A histidine sat among the small polar side chains of a β-sheet on the target, a PepSY domain-containing protein from Burkholderiales. Acidic residues lay to one side of it and a methionine-rich surface to the other. All structures described here were predicted by computer, and every outcome was calculated from the modelled interface rather than measured.

Target sequence: MVLLLAGPLFLVPAVHAAQTAKAAITQAAPAAAKWQPDAQLTHVSTLRGQADGRAPSWLCTYYSPKAKKSAIVTVRDGGMVEVDADVRNTSVDAIGGDFVDSDQAVAAAAKAGLTFAKAAKDLGFGLVVGGQATGKPQLYWSVMVSGAKGMSGVTLNGKDAAFVKRDDIKY

Starting minibinder, 83 residues: MKENYEELKEEILELIKKKYPDAEKEVKDMLKALEKKKEKKSERAVERFVHNVQQALANEYDPSEALEFAMKIRGLINLFFFK

In silico complex, binder last:
């Protein structure tokens, strides 16, 4: 009698179609390092943010001090990663240390009064170091909602999601 | 809709002259290049443009204002290219 031993079958979770910023950064990092080993993350953004802080695409800018060049690593759903190294150098300040993920950022923005549909698919998320010209750089999350007649936004401290300011813009 | 585009474009250009003069030429050039695109469905070009504008402004200025301005430009682009 032959006994078939089926070991535990670990079902690998399917890659989520939309990802948080940190999940996207994790996927971007190997491509950035292949482009330049000293690549440093300087900006993360999406225009397709969802109410849960996920997005189907993320743009991650890296700067190489050695090459004095930047590249945008685009992470899309399905694990697709593209590198575009024909870009301007727009920032050289690395996103260093820890920061909150985009799901915490959008939740903090909602707590601060930002209103958007549960099914929203076009929120703006941005993570970047600001204040370089003043010599006191800080990391910020920004969350923005577009409407037919204007925009509303919240800016948060990137490290702990503390509220910084609210902006409302009419067209 | 096209009339709203010209008004919004004028507002954006006036804001860049006042608040972000060091980036004025770059933003104008990026906007002119985007306006020459014939394809209204070039979402990657729009995403890259907004991303680059935001980072350029955040390098020199307040990052919350940089995202705010980039999202104003997104509103302009949506009125012109995608609606």
């Amino acid at each position: 009698m032959v006994l078939l031993l089926a070991g535990p079958l670990f079902l690998v979770p399917a890659v989520h179609a939309a990802q948080t910023a940190k999940a996207a950064i994790t996927q971007a990092a190997p491509a950035a390092a292949k482009w330049q080993p000293d690549a440093q993350l300087t900006h993360v953004s999406t225009l397709r943010g969802q109410a849960d802080g996920r997005a189907p695409s993320w743009l991650c800018t890296y700067y190489s001090p050695k090459a004095k060049k930047s590249a945008i690593v685009t992470v899309r759903d399905g694990g697709m990663v593209e590198v575009d190294a024909d870009v301007r150098n727009t920032s050289v300040d690395a996103i260093g240390g820890d920061f909150v993920d985009s799901d915490q950022a959008v939740a903090a923005a909602a707590k601060a009064g930002l209103t958007f549909a549960k099914a929203a698919k076009d929120l703006g998320f941005g993570l970047v170091v600001g204040g370089q010209a003043t010599g006191k750089p800080q990391l910020y999350w920004s969350v923005m909602v577009s409407g037919a007649k204007g925009m509303s936004g919240v800016t948060l401290n990137g490290k702990d999601a503390a509220f910084v300011k609210r902006d409302d813009i009419k067209y | 809709m096209k009339e709203n585009y010209e008004e919004l474009k004028e507002e954006i250009l006036e804001l860049i002259k006042k608040k972000y003069p060091d980036a004025e030429k770059e933003v104008k050039d990026m906007l002119k290049a985007l306006e020459k695109k014939k394809e209204k469905k070039s979402e990657r070009a729009v995403e890259r443009f907004v991303h680059n504008v935001q980072q350029a402004l955040a390098n020199e200025y307040d990052p919350s204002e940089a995202l705010e301005f980039a999202m104003k430009i997104r509103g302009l682009i949506n009125l012109f290219f995608f609606k």

The binder met the sheet mainly through helices 3 and 4. Helix 3 lay over that histidine, target His43, and its neighbors Ser45 and Thr61, while helix 4 covered target Met144 and Met151. Each trial was built on the parent, meaning the best design up to that point, and compared with it.

Trial 1, Gly75→Val in helix 4, had a neutral predicted effect. The glycine had made no lasting contact, whereas valine reached target Met151 and Tyr171. Packing was lost elsewhere, against target Leu47, Ser142 and Met144, which may have cancelled the addition. The starting design remained the parent.

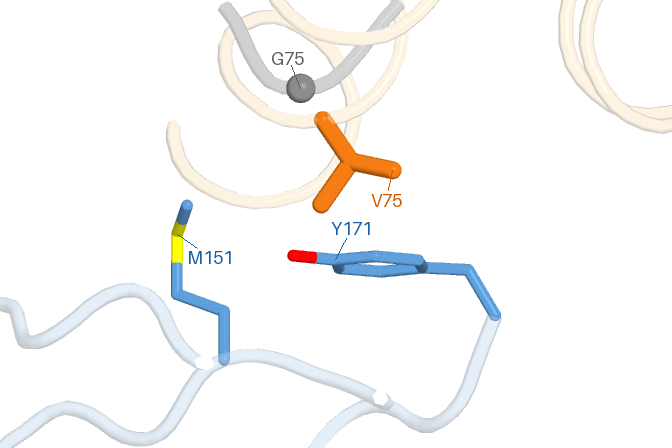
Gly75→Val beside target Met151 and Tyr171, with the old residue in gray, the new one in orange and target residues in blue. The close-ups each come from a single predicted structure, whose polar contacts are dashed; the description keeps to bonds found in a majority of the models.

Trial 2, Pro63→Gly at the start of helix 4, came out about level with the parent and was not kept. Proline had rested against target Tyr140, while glycine only grazed the target stretch from Val128 to Gln132. The pose shifted, and binder His51 gained packing as binder Glu68 lost some.

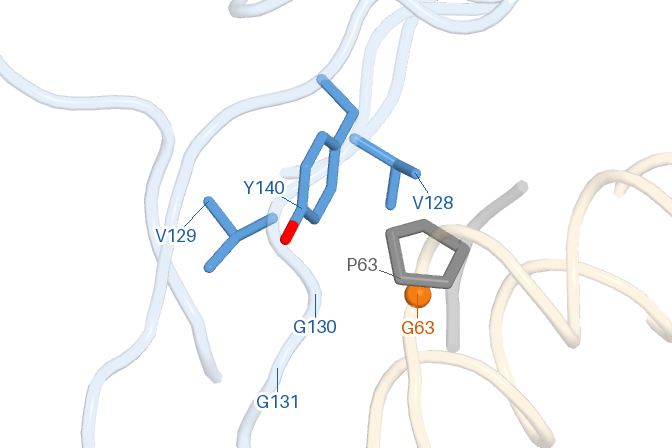
Pro63→Gly with target Val128 through Gly131 and Tyr140.

In trial 3, Glu11→Asp made no appreciable difference in silico and was set aside. Neither side chain at this helix 1 position held a contact with the target, consistent with a conservative change away from the interface.

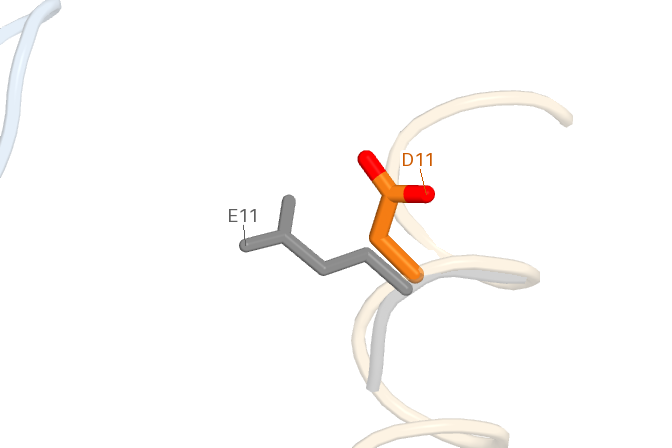
Glu11→Asp, with the old binder laid onto the new pose and no target residue near enough to draw.

Trial 4, Arg48→Tyr/Ala58→Gly/Met71→Ile, underperformed in silico and was dropped. In the parent's helix 3, Arg48 had formed a salt bridge with target Asp84 and Ala58 had touched target Val128, while binder Met71 lay among the target methionines. The variant could not be placed reliably, so its contacts were unknown. Losing the charge pair was one plausible cause.

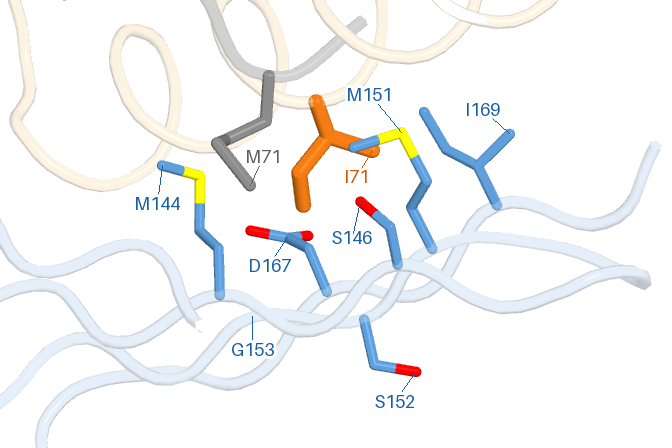
Met71→Ile near target Met144, Ser146, Met151 and Ile169.

Trial 5 introduced Glu68→Trp in helix 4, and the calculation was indifferent. Glutamate had lain against target Met144 and Ile169, close to the like charge of Asp167. Tryptophan removed that apparent repulsion and reached target Met151, but binder Lys72 lost its own contact with that methionine and binder Gln55 lost a hydrogen bond to target Thr42. The exchange seemed even, and the parent stayed.

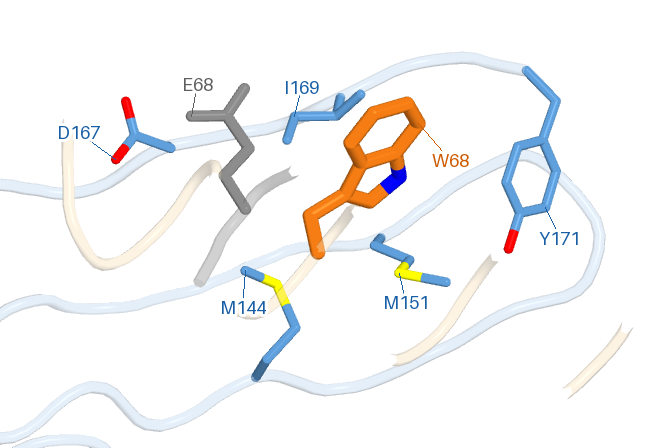
Glu68→Trp among target Met144, Met151, Asp167, Ile169 and Tyr171.

Trial 6, Arg48→Met/Gln54→Glu/Lys72→Thr, gave a predicted loss and was discarded. The original residues had contacted target Ile72 and Asp84, His43, and Met151 and Ile169, respectively. Methionine preserved much of arginine's length without the charge that complemented target Asp84. That may have mattered, but no dependable arrangement emerged to separate the substitutions.

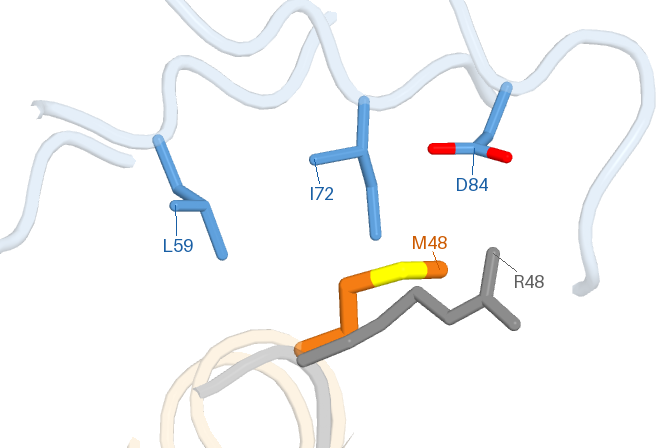
Arg48→Met with target Leu59, Ile72 and Asp84.

Trial 7, Met71→Tyr in helix 4, roughly matched the parent and did not replace it. Like methionine, the ring touched target Gly124 and Met151. It gave up target Met144, reached Leu47 and Ser146, and hydrogen-bonded to the backbone of Asp122. The site apparently had room for an aromatic side chain without rewarding it.

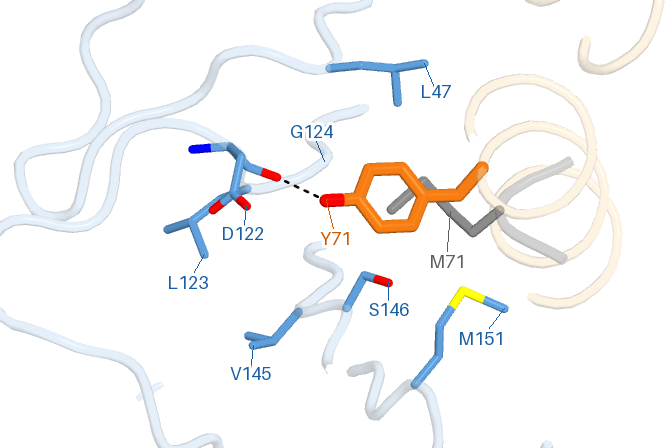
Met71→Tyr with target Leu47, Asp122, Gly124, Ser146 and Met151.

In trial 8, Asn52→Leu in helix 3 was disfavored by the calculation, so asparagine stayed. It had only brushed target Ile72 and Thr90, and the leucine variant's placement was uncertain. Such light contacts did not explain the loss.

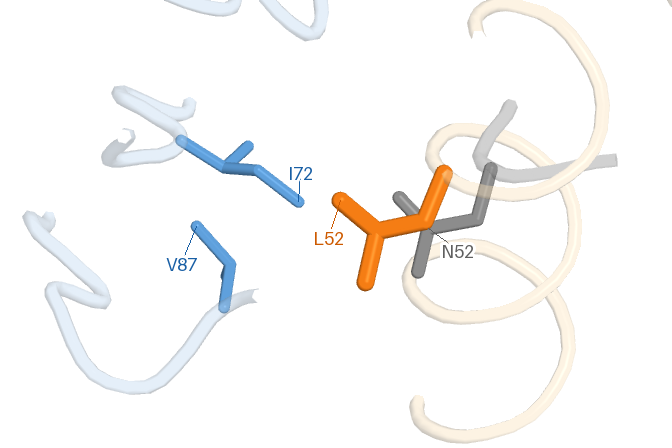
Asn52→Leu near target Ile72 and Val87.

For trial 9, Met71→Val/Lys72→Arg/Arg74→Val, the predicted effect was negative and the parent was retained. Binder Met71 and Lys72 had covered target Met151, and binder Arg74 had hydrogen-bonded to the backbone of target Leu47. No trustworthy complex was obtained. A valine side chain could not donate that bond, and the β-branched residues may also have suited helix 4 poorly.

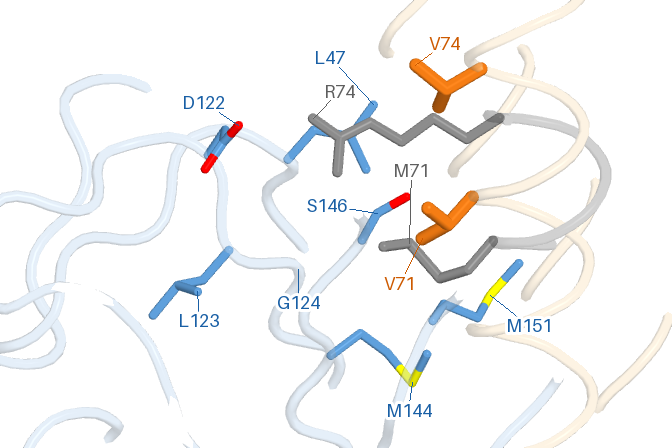
Met71→Val/Arg74→Val with target Leu47, Gly124, Met144 and Met151.

Trial 10, Val46→Thr/His51→Leu/Met71→Lys, produced a large predicted loss and was rejected. Binder Val46 had no steady partner, but His51, in the middle of helix 3, had hydrogen-bonded to target His43, Ser45 and Thr61 while resting against Leu59 and Ile72. Leucine could not supply those bonds, and lysine brought a charge to a position that had faced methionines. Either could have contributed, though the variant's binding mode was unresolved.

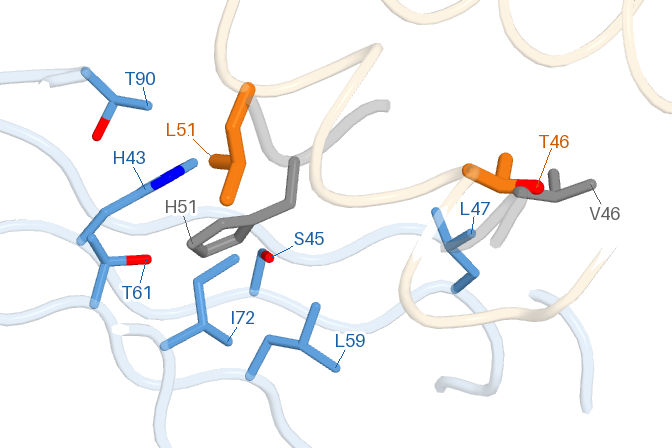
Val46→Thr/His51→Leu with target His43, Ser45, Leu59, Thr61 and Ile72.

Trial 11 made His51→Gln alone, which underperformed the parent in silico and was not adopted. Glutamine could donate and accept hydrogen bonds, yet the model found no convincing fit. The polar cluster around target His43 therefore seemed to need the shape and fixed bonding geometry of the imidazole ring as well as its polarity.

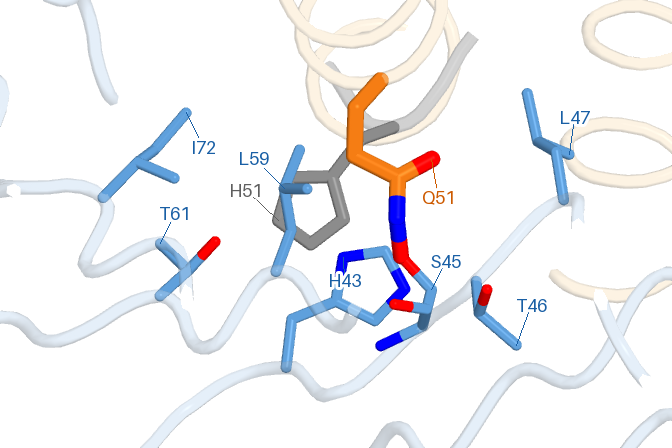
His51→Gln facing target His43, Ser45, Leu59, Thr61 and Ile72.

Trial 12, Pro63→Thr/Leu67→Phe/Arg74→Glu, was disfavored by the calculation and went no further. Along helix 4, the original residues had met target Tyr140, Ser142 and Met144, and Leu47, respectively. The new contacts could not be established. Crowding by phenylalanine was a possible cause, as was glutamate's inability to donate arginine's hydrogen bond to the target backbone.

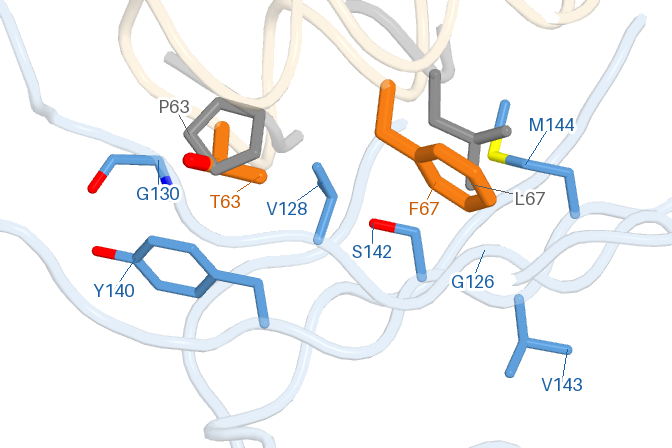
Pro63→Thr/Leu67→Phe laid onto the parent's pose, near target Val128, Tyr140, Ser142 and Met144.

Trial 13, Glu10→Lys/Arg44→Lys/Met71→Ile, brought neither a predicted gain nor a loss, leaving the parent in place. Binder position 10 stayed off the interface. Lys44 kept the salt bridge to target Glu82 without arginine's close approach to target Arg76, and Ile71 touched target Ser142 and Met144, while binder Gln55 lost some contacts. This tolerance of isoleucine suggested that the loss in trial 4 owed more to binder position 48 or 58.

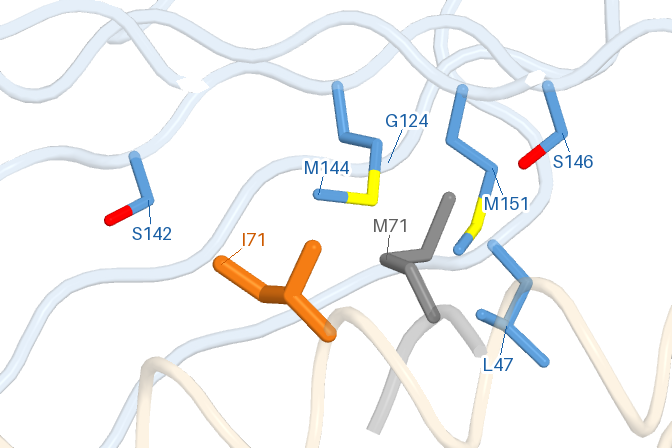
Met71→Ile with target Gly124, Ser142, Met144 and Met151.

In trial 14, Arg48→Ile/Ala58→Val/Ser64→Thr had a negative predicted effect and was abandoned. Isoleucine removed the charge paired with target Asp84. The other substitutions added branching where alanine had met target Val128 and serine had hydrogen-bonded to target Lys165. With the complex poorly defined, lost charge and added bulk could not be told apart.

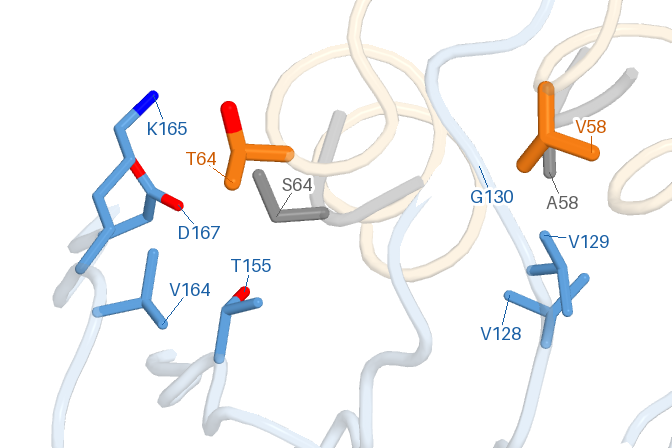
Ala58→Val/Ser64→Thr near target Val128, Gly130, Lys165 and Asp167.

Trial 15, Tyr61→Phe in the loop between helices 3 and 4, left the prediction essentially unchanged and was not carried forward. Both rings only skimmed target Gly131, so the hydroxyl appeared dispensable. Elsewhere, binder Glu47 and Met71 gained contacts while Leu67 and Glu68 lost some.

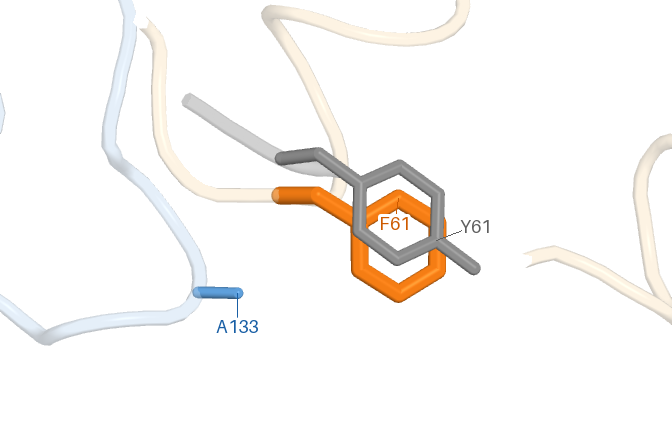
Tyr61→Phe near target Ala133.

Trial 16, Arg48→Gln/Ala58→Gly/Pro63→Ser, underperformed by a wide margin in silico and was dropped. The replaced residues had supplied the salt bridge to target Asp84 and packing against Ile72, Val128 and Tyr140, and the variant had no well-supported position on the target. Every replacement of binder Arg48 had accompanied a loss, which pointed to its charge, although it was never changed alone.

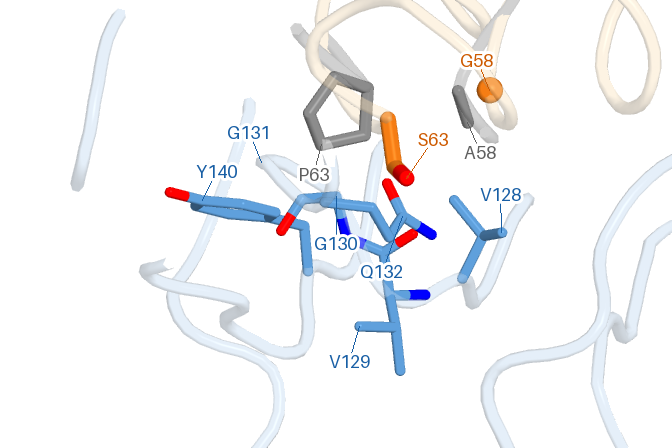
Ala58→Gly/Pro63→Ser laid onto the parent's pose, beside target Val128 through Gln132 and Tyr140.

Trial 17, Met30→Arg/Gln55→Glu/Glu60→Lys, outperformed the parent in silico and took its place. In helix 3, Gln55 had hydrogen-bonded to target Thr42, Thr61 and Thr90, whereas Glu55 bonded to target His43, Thr61 and Ser91, including the serine's backbone. A carboxylate plausibly suited this donor-rich patch. In helix 2, Arg30 approached the like charge of target Arg88, where methionine had made no steady contact, and binder Lys60 gave up glutamate's faint touch on target Ala133. Neither looked helpful from its contacts, but the gain could be assigned only to the set.

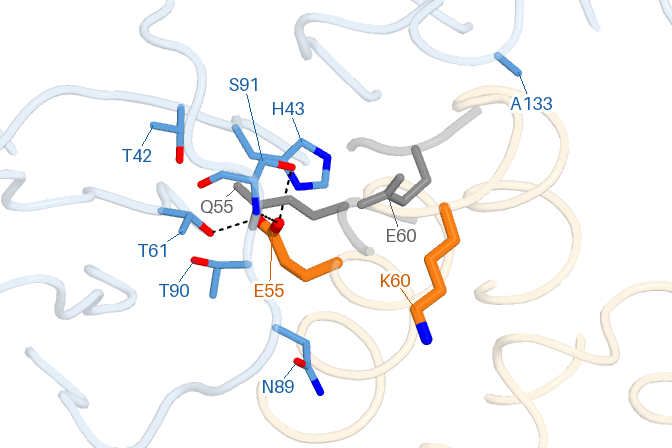
Gln55→Glu/Glu60→Lys with target Thr42, His43, Thr61, Thr90, Ser91 and Ala133.

Trial 18, Asp62→Pro in the loop before helix 4, gave a large predicted gain over the new parent and was kept. Aspartate had formed a salt bridge with target Lys165 and proline held no target contact, so the local contacts did not explain the result. Proline may have stiffened the loop and helped set the angle between the helices. Farther away, binder Asp29 gained a salt bridge to target Arg88 and binder Arg30 settled against the same residue, while a hydrogen bond to target Ser57 and some packing against Leu47 disappeared.

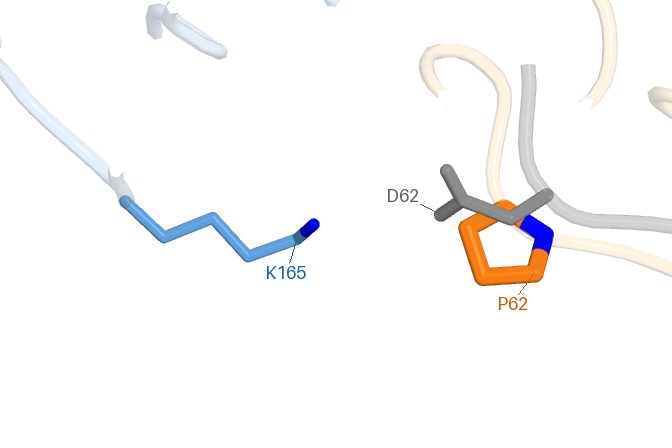
Asp62→Pro beside target Lys165.

The best design overall carried Met30→Arg/Gln55→Glu/Glu60→Lys/Asp62→Pro. It far outperformed the starting design in silico, and its interface was predicted with confidence.

Final sequence: MKENYEELKEEILELIKKKYPDAEKEVKDRLKALEKKKEKKSERAVERFVHNVQEALANKYPPSEALEFAMKIRGLINLFFFK

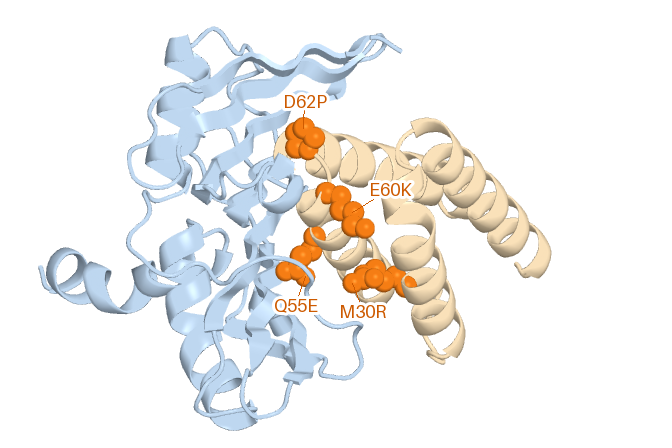
The whole final complex, with the target in pale blue, the binder in pale orange and the side chains that differ from the start as orange spheres.

Taken together, the predictions favored a polar helix 3 centered on binder His51, bonded to target His43, Ser45 and Thr61. Beside it, the best design placed Gln54 against target His43 and Glu55 among target Thr42, Thr61 and Thr90. Positive side chains complemented target Glu82 and Asp84, with arginine or lysine serving at binder position 44 and arginine retained at 48, while binder Asp29 paired with target Arg88. On helix 4, hydrophobic Leu67 and Met71 covered the surface around target Met144. Binder position 71 also accepted tyrosine or isoleucine, but extra hydrophobic bulk at 68 or 75 brought no predicted benefit.

The calculations disfavored replacing binder His51, even with glutamine, and putting leucine at position 52. They also disfavored every combination that removed binder Arg48 or Arg74, though neither was tested alone. The single substitution they most clearly favored was proline at binder position 62, which suggested that the shape of the loop joining the contact helices mattered more than its own salt bridge to the target.